Editing a minibinder against a plant yippee-like protein

The target was Protein yippee-like, from Viridiplantae, with this sequence: MGRLFIEYLEGRVYCCAGCHQHIAPHSKLISRQFHSKAGRAYLFGDVVNVALGPEEERLMTTGAHVVRDVTCSRCLKALGWRYERAHEPSQRYKEGKTILERVNVVVVHTAASDGARPPRSGYAIGGDDDSSDDECPV

The binder started as: PPKREDYKTEFDFEDAAWDHIEEEIKREMRELGPGFGKKSARRVMERVRKNYGEEFFEDNKKQLEFLLMEGKIIAKNQ

The two are predicted to dock like this:
């Protein structure tokens, strides 16, 4: 493989807050009702353009889980984690799914081509940073 | 229900809308217990459509269905 493959997403897209790389389409969002120490988190059925860390056991409020850290494949920003295994049977619905923390993503609406980057303030890092014109080395 | 004009971004508004929707679902599950079923789920879906509009409903229908399924699990465990 001579170079990194980067997937382009269309429509409503969740992007890395650090570099604006596309991470997940809205159609893959399963739930907004998760929380971590960093605040609100979103459960996605699948994500793209990420790197996975090693499996680590973590004790969470819902029991022990095996997870892998999820980072942006371009700028290496920590984005969340993927659930590999859940000890409690009631939590197994999470396996294979990915948490993205709200503070680590921004939401954009992309055109069907070019992936135009709108300069609107509402796209900056969950709305609490002033990085509305973030430059993503793509 | 939350109103769009009270929020600076659509992102914040939708988070607030989903918090309210979850609260309503939880309240109905407590009131109906094992009686929360397909009719109750259909009523919730229609209320979301009425409160937030057709475009919101269609864009978020899968998430609403997931929330209703998750809440059904919670109701069985109560």
């Amino acid at each position: 493989m001579g170079r990194l493959f980067i997937e382009y997403l269309e429509g409503r897209v969740y992007c890395c807050a650090g570099c604006h790389q596309h991470i997940a389409p809205h159609s893959k969002l399963i739930s907004r009702q998760f929380h971590s120490k960093a605040g609100r988190a979103y459960l996605f059925g699948d994500v793209v353009n990420v790197a996975l860390g090693p499996e680590e056991e973590r004790l969470m409020t819902t029991g022990a889980h095996v997870v892998r850290d999820v980072t942006c494949s371009r700028c290496l920003k920590a984005l969340g984690w993927r659930y590999e295994r859940a000890h409690e049977p009631s939590q197994r619905y999470k396996e294979g799914k990915t948490i993205l923390e709200r503070v680590n993503v921004v939401v954009v609406h992309t055109a069907a081509s070019d992936g135009a980057r709108p300069p609107r303030s509402g796209y900056a890092i969950g709305g609490d940073d002033d990085s509305s014109d973030d430059e993503c080395p793509v | 229900p939350p109103k769009r004009e009270d929020y600076k971004t659509e992102f914040d508004f939708e988070d607030a809308a989903w918090d309210h929707i979850e609260e309503e679902i939880k309240r109905e599950m407590r009131e109906l217990g094992p009686g929360f079923g397909k009719k109750s789920a259909r009523r919730v879906m229609e209320r979301v459509r009425k409160n937030y509009g057709e475009e919101f409903f269609e864009d978020n229908k899968k998430q609403l269905e997931f929330l209703l399924m998750e809440g059904k699990i919670i109701a069985k465990n109560q």

All structures and binding effects here were computed, and would need confirming by experiment.

The first design carried Asp12→Ala, and against the parent sequence its predicted binding was weaker. Asp12, in the binder's first helix, had formed a salt bridge with the target's Arg102. Alanine has no charge to offer, which may be why no reliable bound structure emerged.

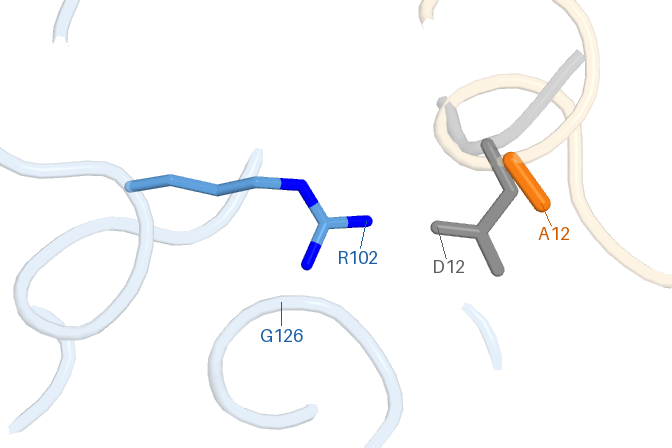
Asp12→Ala near Arg102, with the old side chain in gray, the new one in orange and target residues in blue. Here and below, any dashes link polar atoms that lie close in one sampled model; the discussion ignores those that don't recur across predictions.

The variant with Asp15→Glu and Gln63→Phe was expected to bind less tightly than the parent sequence. Asp15 had paired with the target's Arg32, Arg40 and Arg102 and hydrogen-bonded to its Tyr42. Gln63, in the binder's third helix, had hydrogen-bonded to target His26. The variant could not be placed with confidence, and neither edit could be singled out.

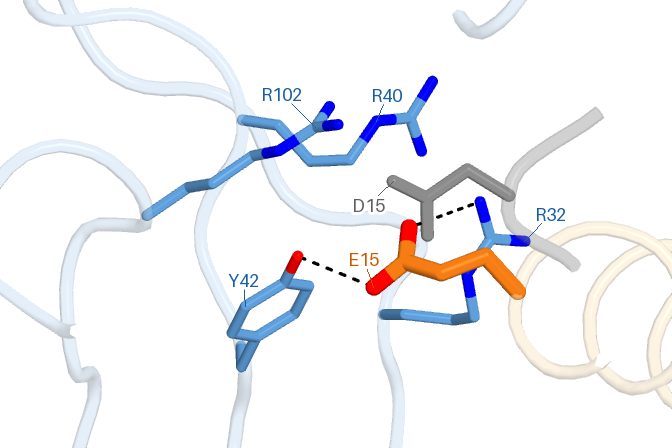
Asp15→Glu with target Arg32, Arg40, Tyr42 and Arg102.

Asp12→Tyr probably impaired binding. Again the acid facing target Arg102 was gone, and again the pose was uncertain. With small and large neutral replacements both faring worse, the charge seemed to be what mattered.

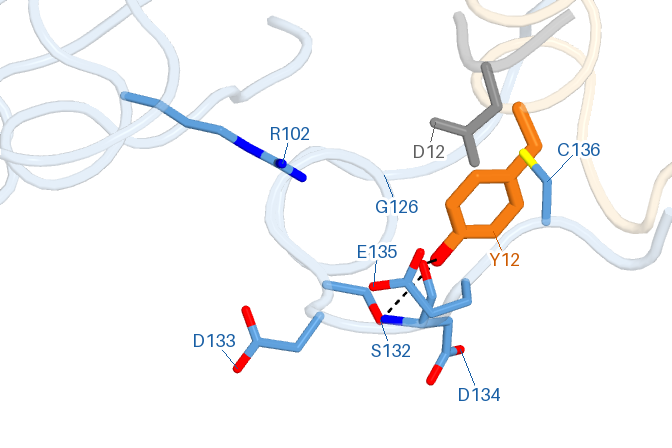
Asp12→Tyr with target Arg102 and the stretch from Ser132 to Cys136.

Together, Phe11→Tyr, Asp12→Glu, Asp15→Glu and Gln63→Glu decreased the binder's predicted affinity. Phe11 had rested against the target's Tyr14, Tyr42, Arg102 and Val107. These were modest changes, a hydroxyl added, acids lengthened and an amide turned acidic, yet they left no dependable complex from which to explain the loss.

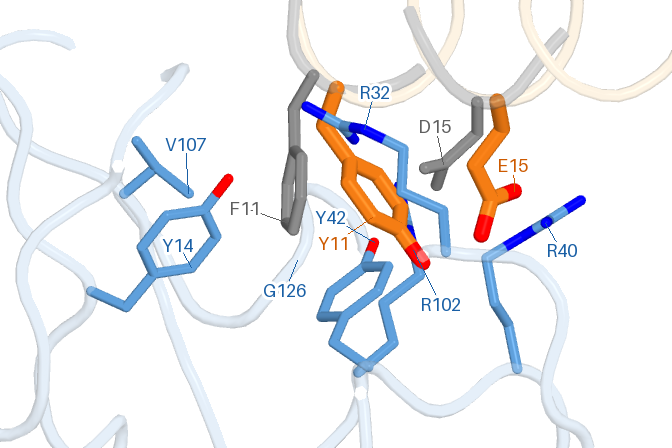
Phe11→Tyr and Asp15→Glu among target Tyr14, Arg32, Arg40, Tyr42, Arg102 and Val107.

The model suggested that Glu14→Arg, Asp19→Gly, Asn60→Glu and Glu70→Asp left affinity lower than before. Glu14 had formed salt bridges with target Arg12 and Arg32, Asp19 with Arg40, and Asn60 had hydrogen-bonded to His26. No convincing pose remained. Reversing one charge and removing another beside those arginines was a plausible cause, though untested separately.

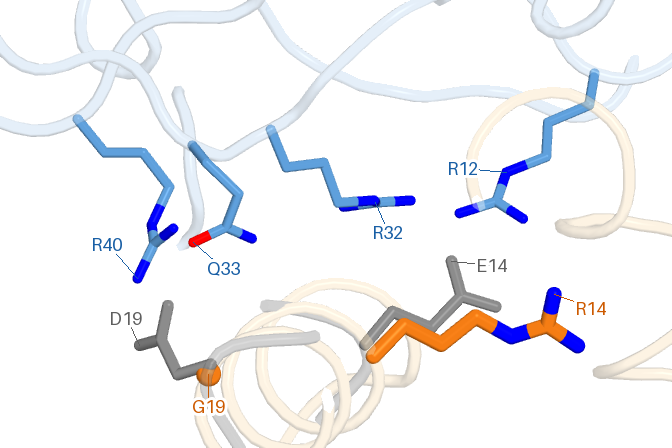
Glu14→Arg and Asp19→Gly with target Arg12, Arg32, Gln33 and Arg40.

Next came Phe11→Glu, and its predicted binding was far stronger than that of the parent sequence. Where the ring had lain against the target, glutamate formed salt bridges with Arg12 and Arg32, hydrogen-bonded to Tyr14 and still touched Val107. The binder's Glu10 also reached target Arg12 and His109, and its Asp19 gained a hydrogen bond to Gln33. So what had looked like a site for an aromatic ring apparently preferred an acid, presumably because of the nearby arginines. This became the parent sequence.

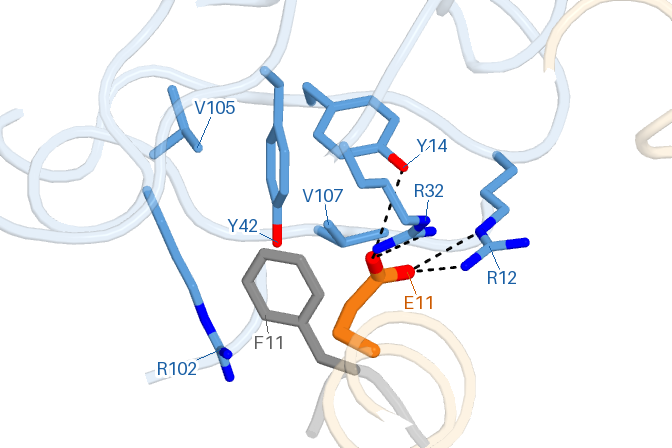
Phe11→Glu with target Arg12, Tyr14, Arg32 and Val107.

The variant with Trp18→Phe and Gly71→Leu was expected to bind far more tightly than the parent sequence. Phenylalanine lay against target Arg32, as tryptophan had, and the binder's Gln63 gained a hydrogen bond to the backbone of target Leu29. Position 71 made no lasting contact before or after. Leucine may have steadied the third helix, since it favors helices more than glycine does, but the credit could not be divided. Both edits were carried forward.

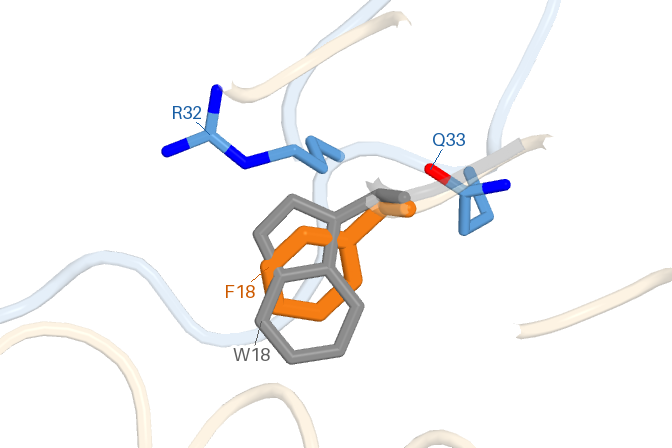
Trp18→Phe beside target Arg32 and Gln33.

Asp15→Glu, Phe18→Met, Arg49→Leu and Gln63→Glu together probably impaired binding. Glu15 exchanged a salt bridge with target Arg32 for one with Arg102, while Glu63 picked up Arg32 but gave up the backbone bond to Leu29. Met18 only grazed Arg32 and Gln33, and position 49 stayed off the interface. Losing the ring may have contributed, as may the broken salt bridge between binder Glu10 and target Arg12.

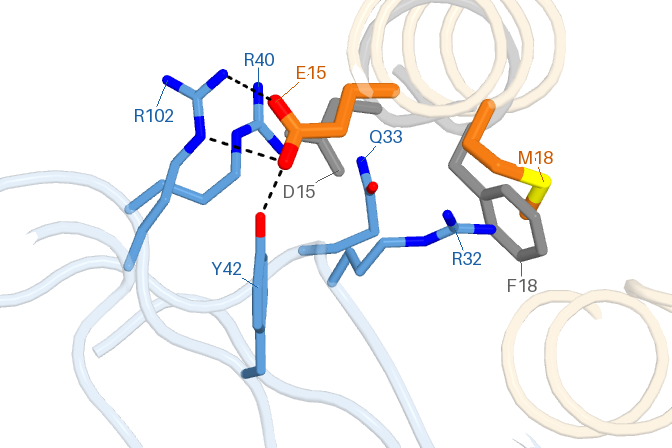
Asp15→Glu and Phe18→Met with target Arg32, Gln33, Arg40, Tyr42 and Arg102.

Within the binder, Glu14→Gln and Gln63→Leu sharply decreased predicted affinity. Gln14 still touched target Arg32, but the salt bridges to it and to Arg12 were gone. Leu63 stayed against target Leu29 but could not hydrogen-bond to its backbone. Each edit removed a polar interaction, so either might have been responsible.

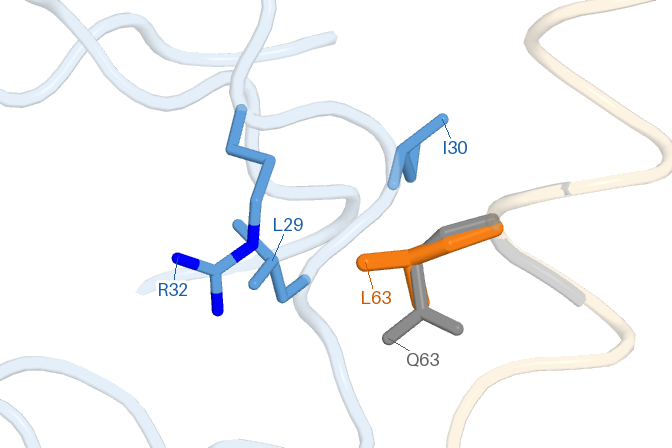
Gln63→Leu with target Leu29, Ile30 and Arg32.

The model suggested that Glu14→Arg, Phe18→Met, Arg42→Tyr and Leu67→Gln left affinity far lower than before. The binder's Arg42 had been clear of the target, and its Leu67 had only brushed Gln33. With no trustworthy pose, we could only suspect that Arg14 was repelled by target Arg12 and Arg32, just as their neighboring ring at binder position 18 was removed.

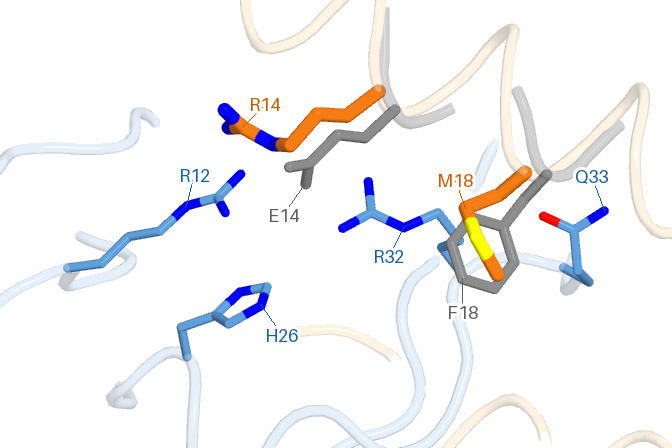
Glu14→Arg and Phe18→Met with target Arg12, Arg32 and Gln33.

With Phe13→Tyr, Asp15→Glu, Ala41→Glu and Glu54→Lys, predicted binding was stronger than for the parent sequence. Only position 15 had steady contact with the target, where the longer acid kept Arg40 and Tyr42 and traded Arg32 for Arg102. The binder's Met69 and Glu70 gained contacts with target Tyr93 and Phe34 respectively, although some contacts elsewhere lapsed. Glu15 had already appeared in designs that fared worse, so the company it kept evidently mattered. The whole set entered the parent sequence, with no single edit earning the credit.

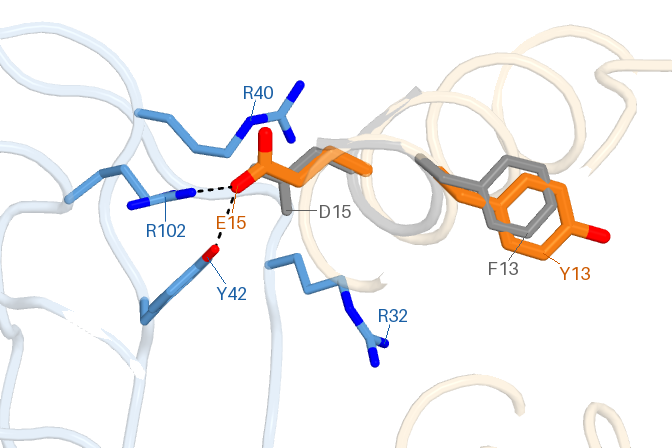
Phe13→Tyr and Asp15→Glu with target Arg32, Arg40, Tyr42 and Arg102.

The Phe18→Ile variant was expected to bind less tightly than the parent sequence. Isoleucine touched target Gln33 instead of Arg32, and the binder shifted, losing the contacts of its Gln63 with the Leu29 backbone and its Glu70 with Phe34. A flat ring can lie along an arginine in a way that a branched chain cannot, which may explain the difference.

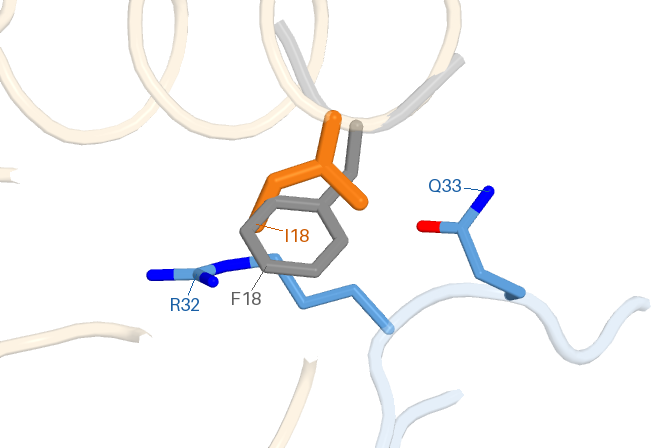
Phe18→Ile beside target Arg32 and Gln33.

Asp19→Glu probably impaired binding severely. The salt bridge to target Arg40 survived, but the hydrogen bond to Gln33 did not, and the binder's Gln63 swapped its bond to the Leu29 backbone for one to Arg32. The charge was unchanged, so the shorter reach of aspartate seemed important here.

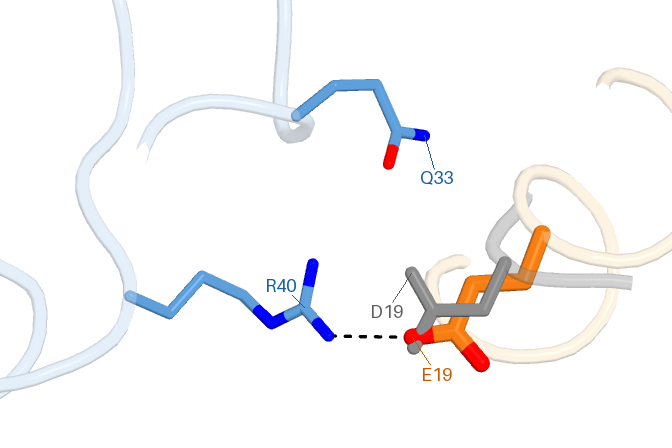
Asp19→Glu with target Gln33 and Arg40.

Within the binder, Glu70→Asn decreased predicted affinity. Glutamate had nestled against target Phe34 and Tyr93 and hydrogen-bonded to the latter, whereas asparagine kept only the hydrogen bond. The binder's Phe66 also lost touch with target Leu43, and its Ile73 with Tyr93. The shorter, neutral side chain apparently filled this aromatic patch less well.

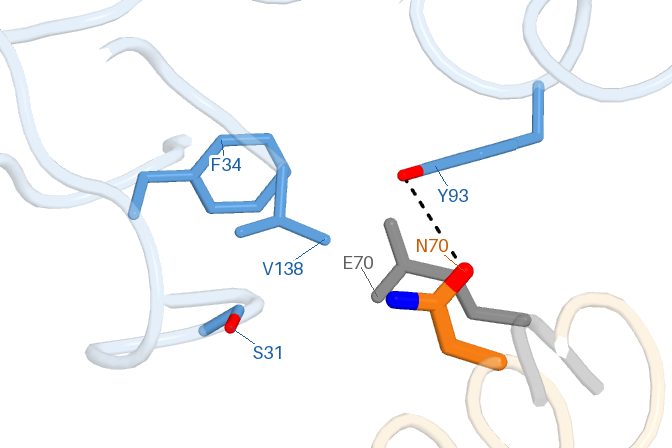
Glu70→Asn with target Ser31, Phe34 and Tyr93.

The model suggested that Phe18→Leu, Asp19→Leu, Leu67→Ile and Glu70→Met left affinity far lower than before. Leu18 and Ile67 made no persistent contact. Leu19 touched target Gln33 but lost the bonds to it and to Arg40, and Met70 touched Tyr93 without a hydrogen bond. The salt bridge from binder Asp12 to target Arg102 also broke. Hydrophobic contact seemed a poor substitute for those polar interactions.

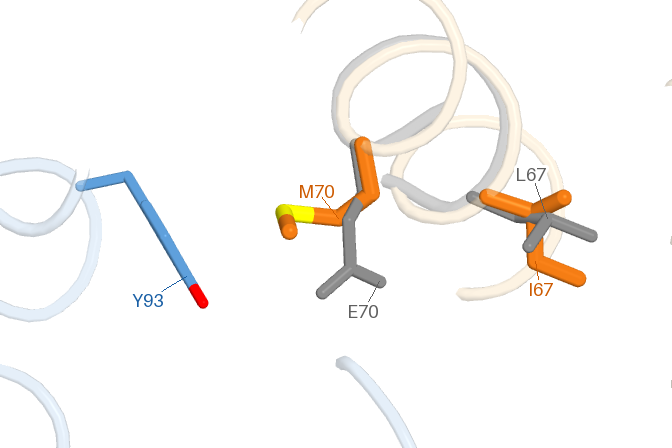
Leu67→Ile and Glu70→Met near target Tyr93.

For Phe18→Ser with Phe66→Val, predicted binding was far weaker than for the parent sequence. Serine hydrogen-bonded to target Arg32 in place of the ring's broad contact. Phe66 had spanned target Ile30, Ser31, Leu43 and Tyr93, but valine reached only Ile30. The loss of either ring, or both, could have accounted for the drop.

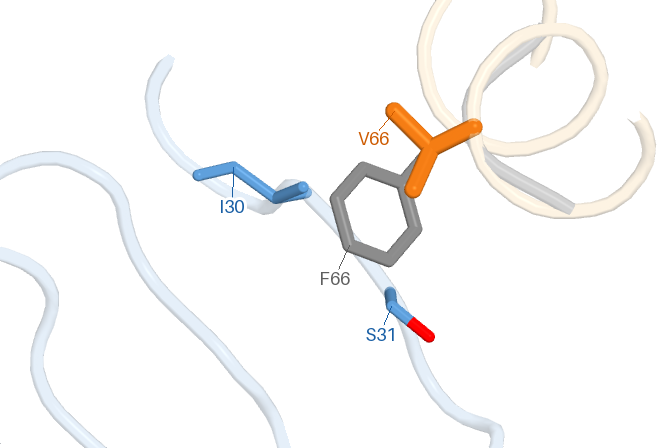
Phe66→Val with target Ile30 and Ser31.

The best design therefore carried Phe11→Glu, Phe13→Tyr, Asp15→Glu, Trp18→Phe, Ala41→Glu, Glu54→Lys and Gly71→Leu. It had a confidently modelled interface and was predicted to bind far better than the starting design.

Its sequence was: PPKREDYKTEEDYEEAAFDHIEEEIKREMRELGPGFGKKSERRVMERVRKNYGKEFFEDNKKQLEFLLMELKIIAKNQ

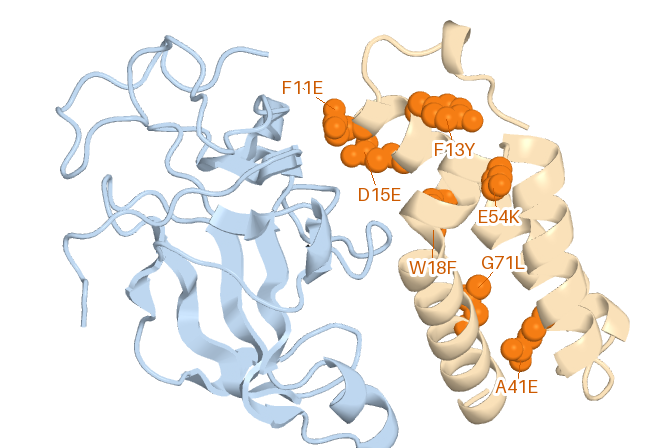
The final complex, with the target in pale blue, the binder in pale orange and side chains differing from the start as orange spheres.

Above all, the predictions favored an acidic first helix facing the target's arginines. Binder Glu11 and Glu14 met Arg12, Glu14 also met Arg32, Asp12 and Glu15 met Arg102, and Glu15 and Asp19 met Arg40. Among those acids, the favored residue at position 18 was phenylalanine, lying against target Arg32. On the third helix, the predictions favored Gln63 bonded to the target's Leu29 backbone, a large ring at 66 across Ile30, Leu43 and Tyr93, and Glu70 against Phe34 and Tyr93, though only the last was tested alone.

They argued against neutralizing Asp12, lengthening Asp19, or replacing Glu70 with asparagine. Every design that took the acid from position 14 or the ring from position 18 also fared worse, mostly alongside other edits. Charge mattered greatly to this modelled target, and so did side-chain length and shape.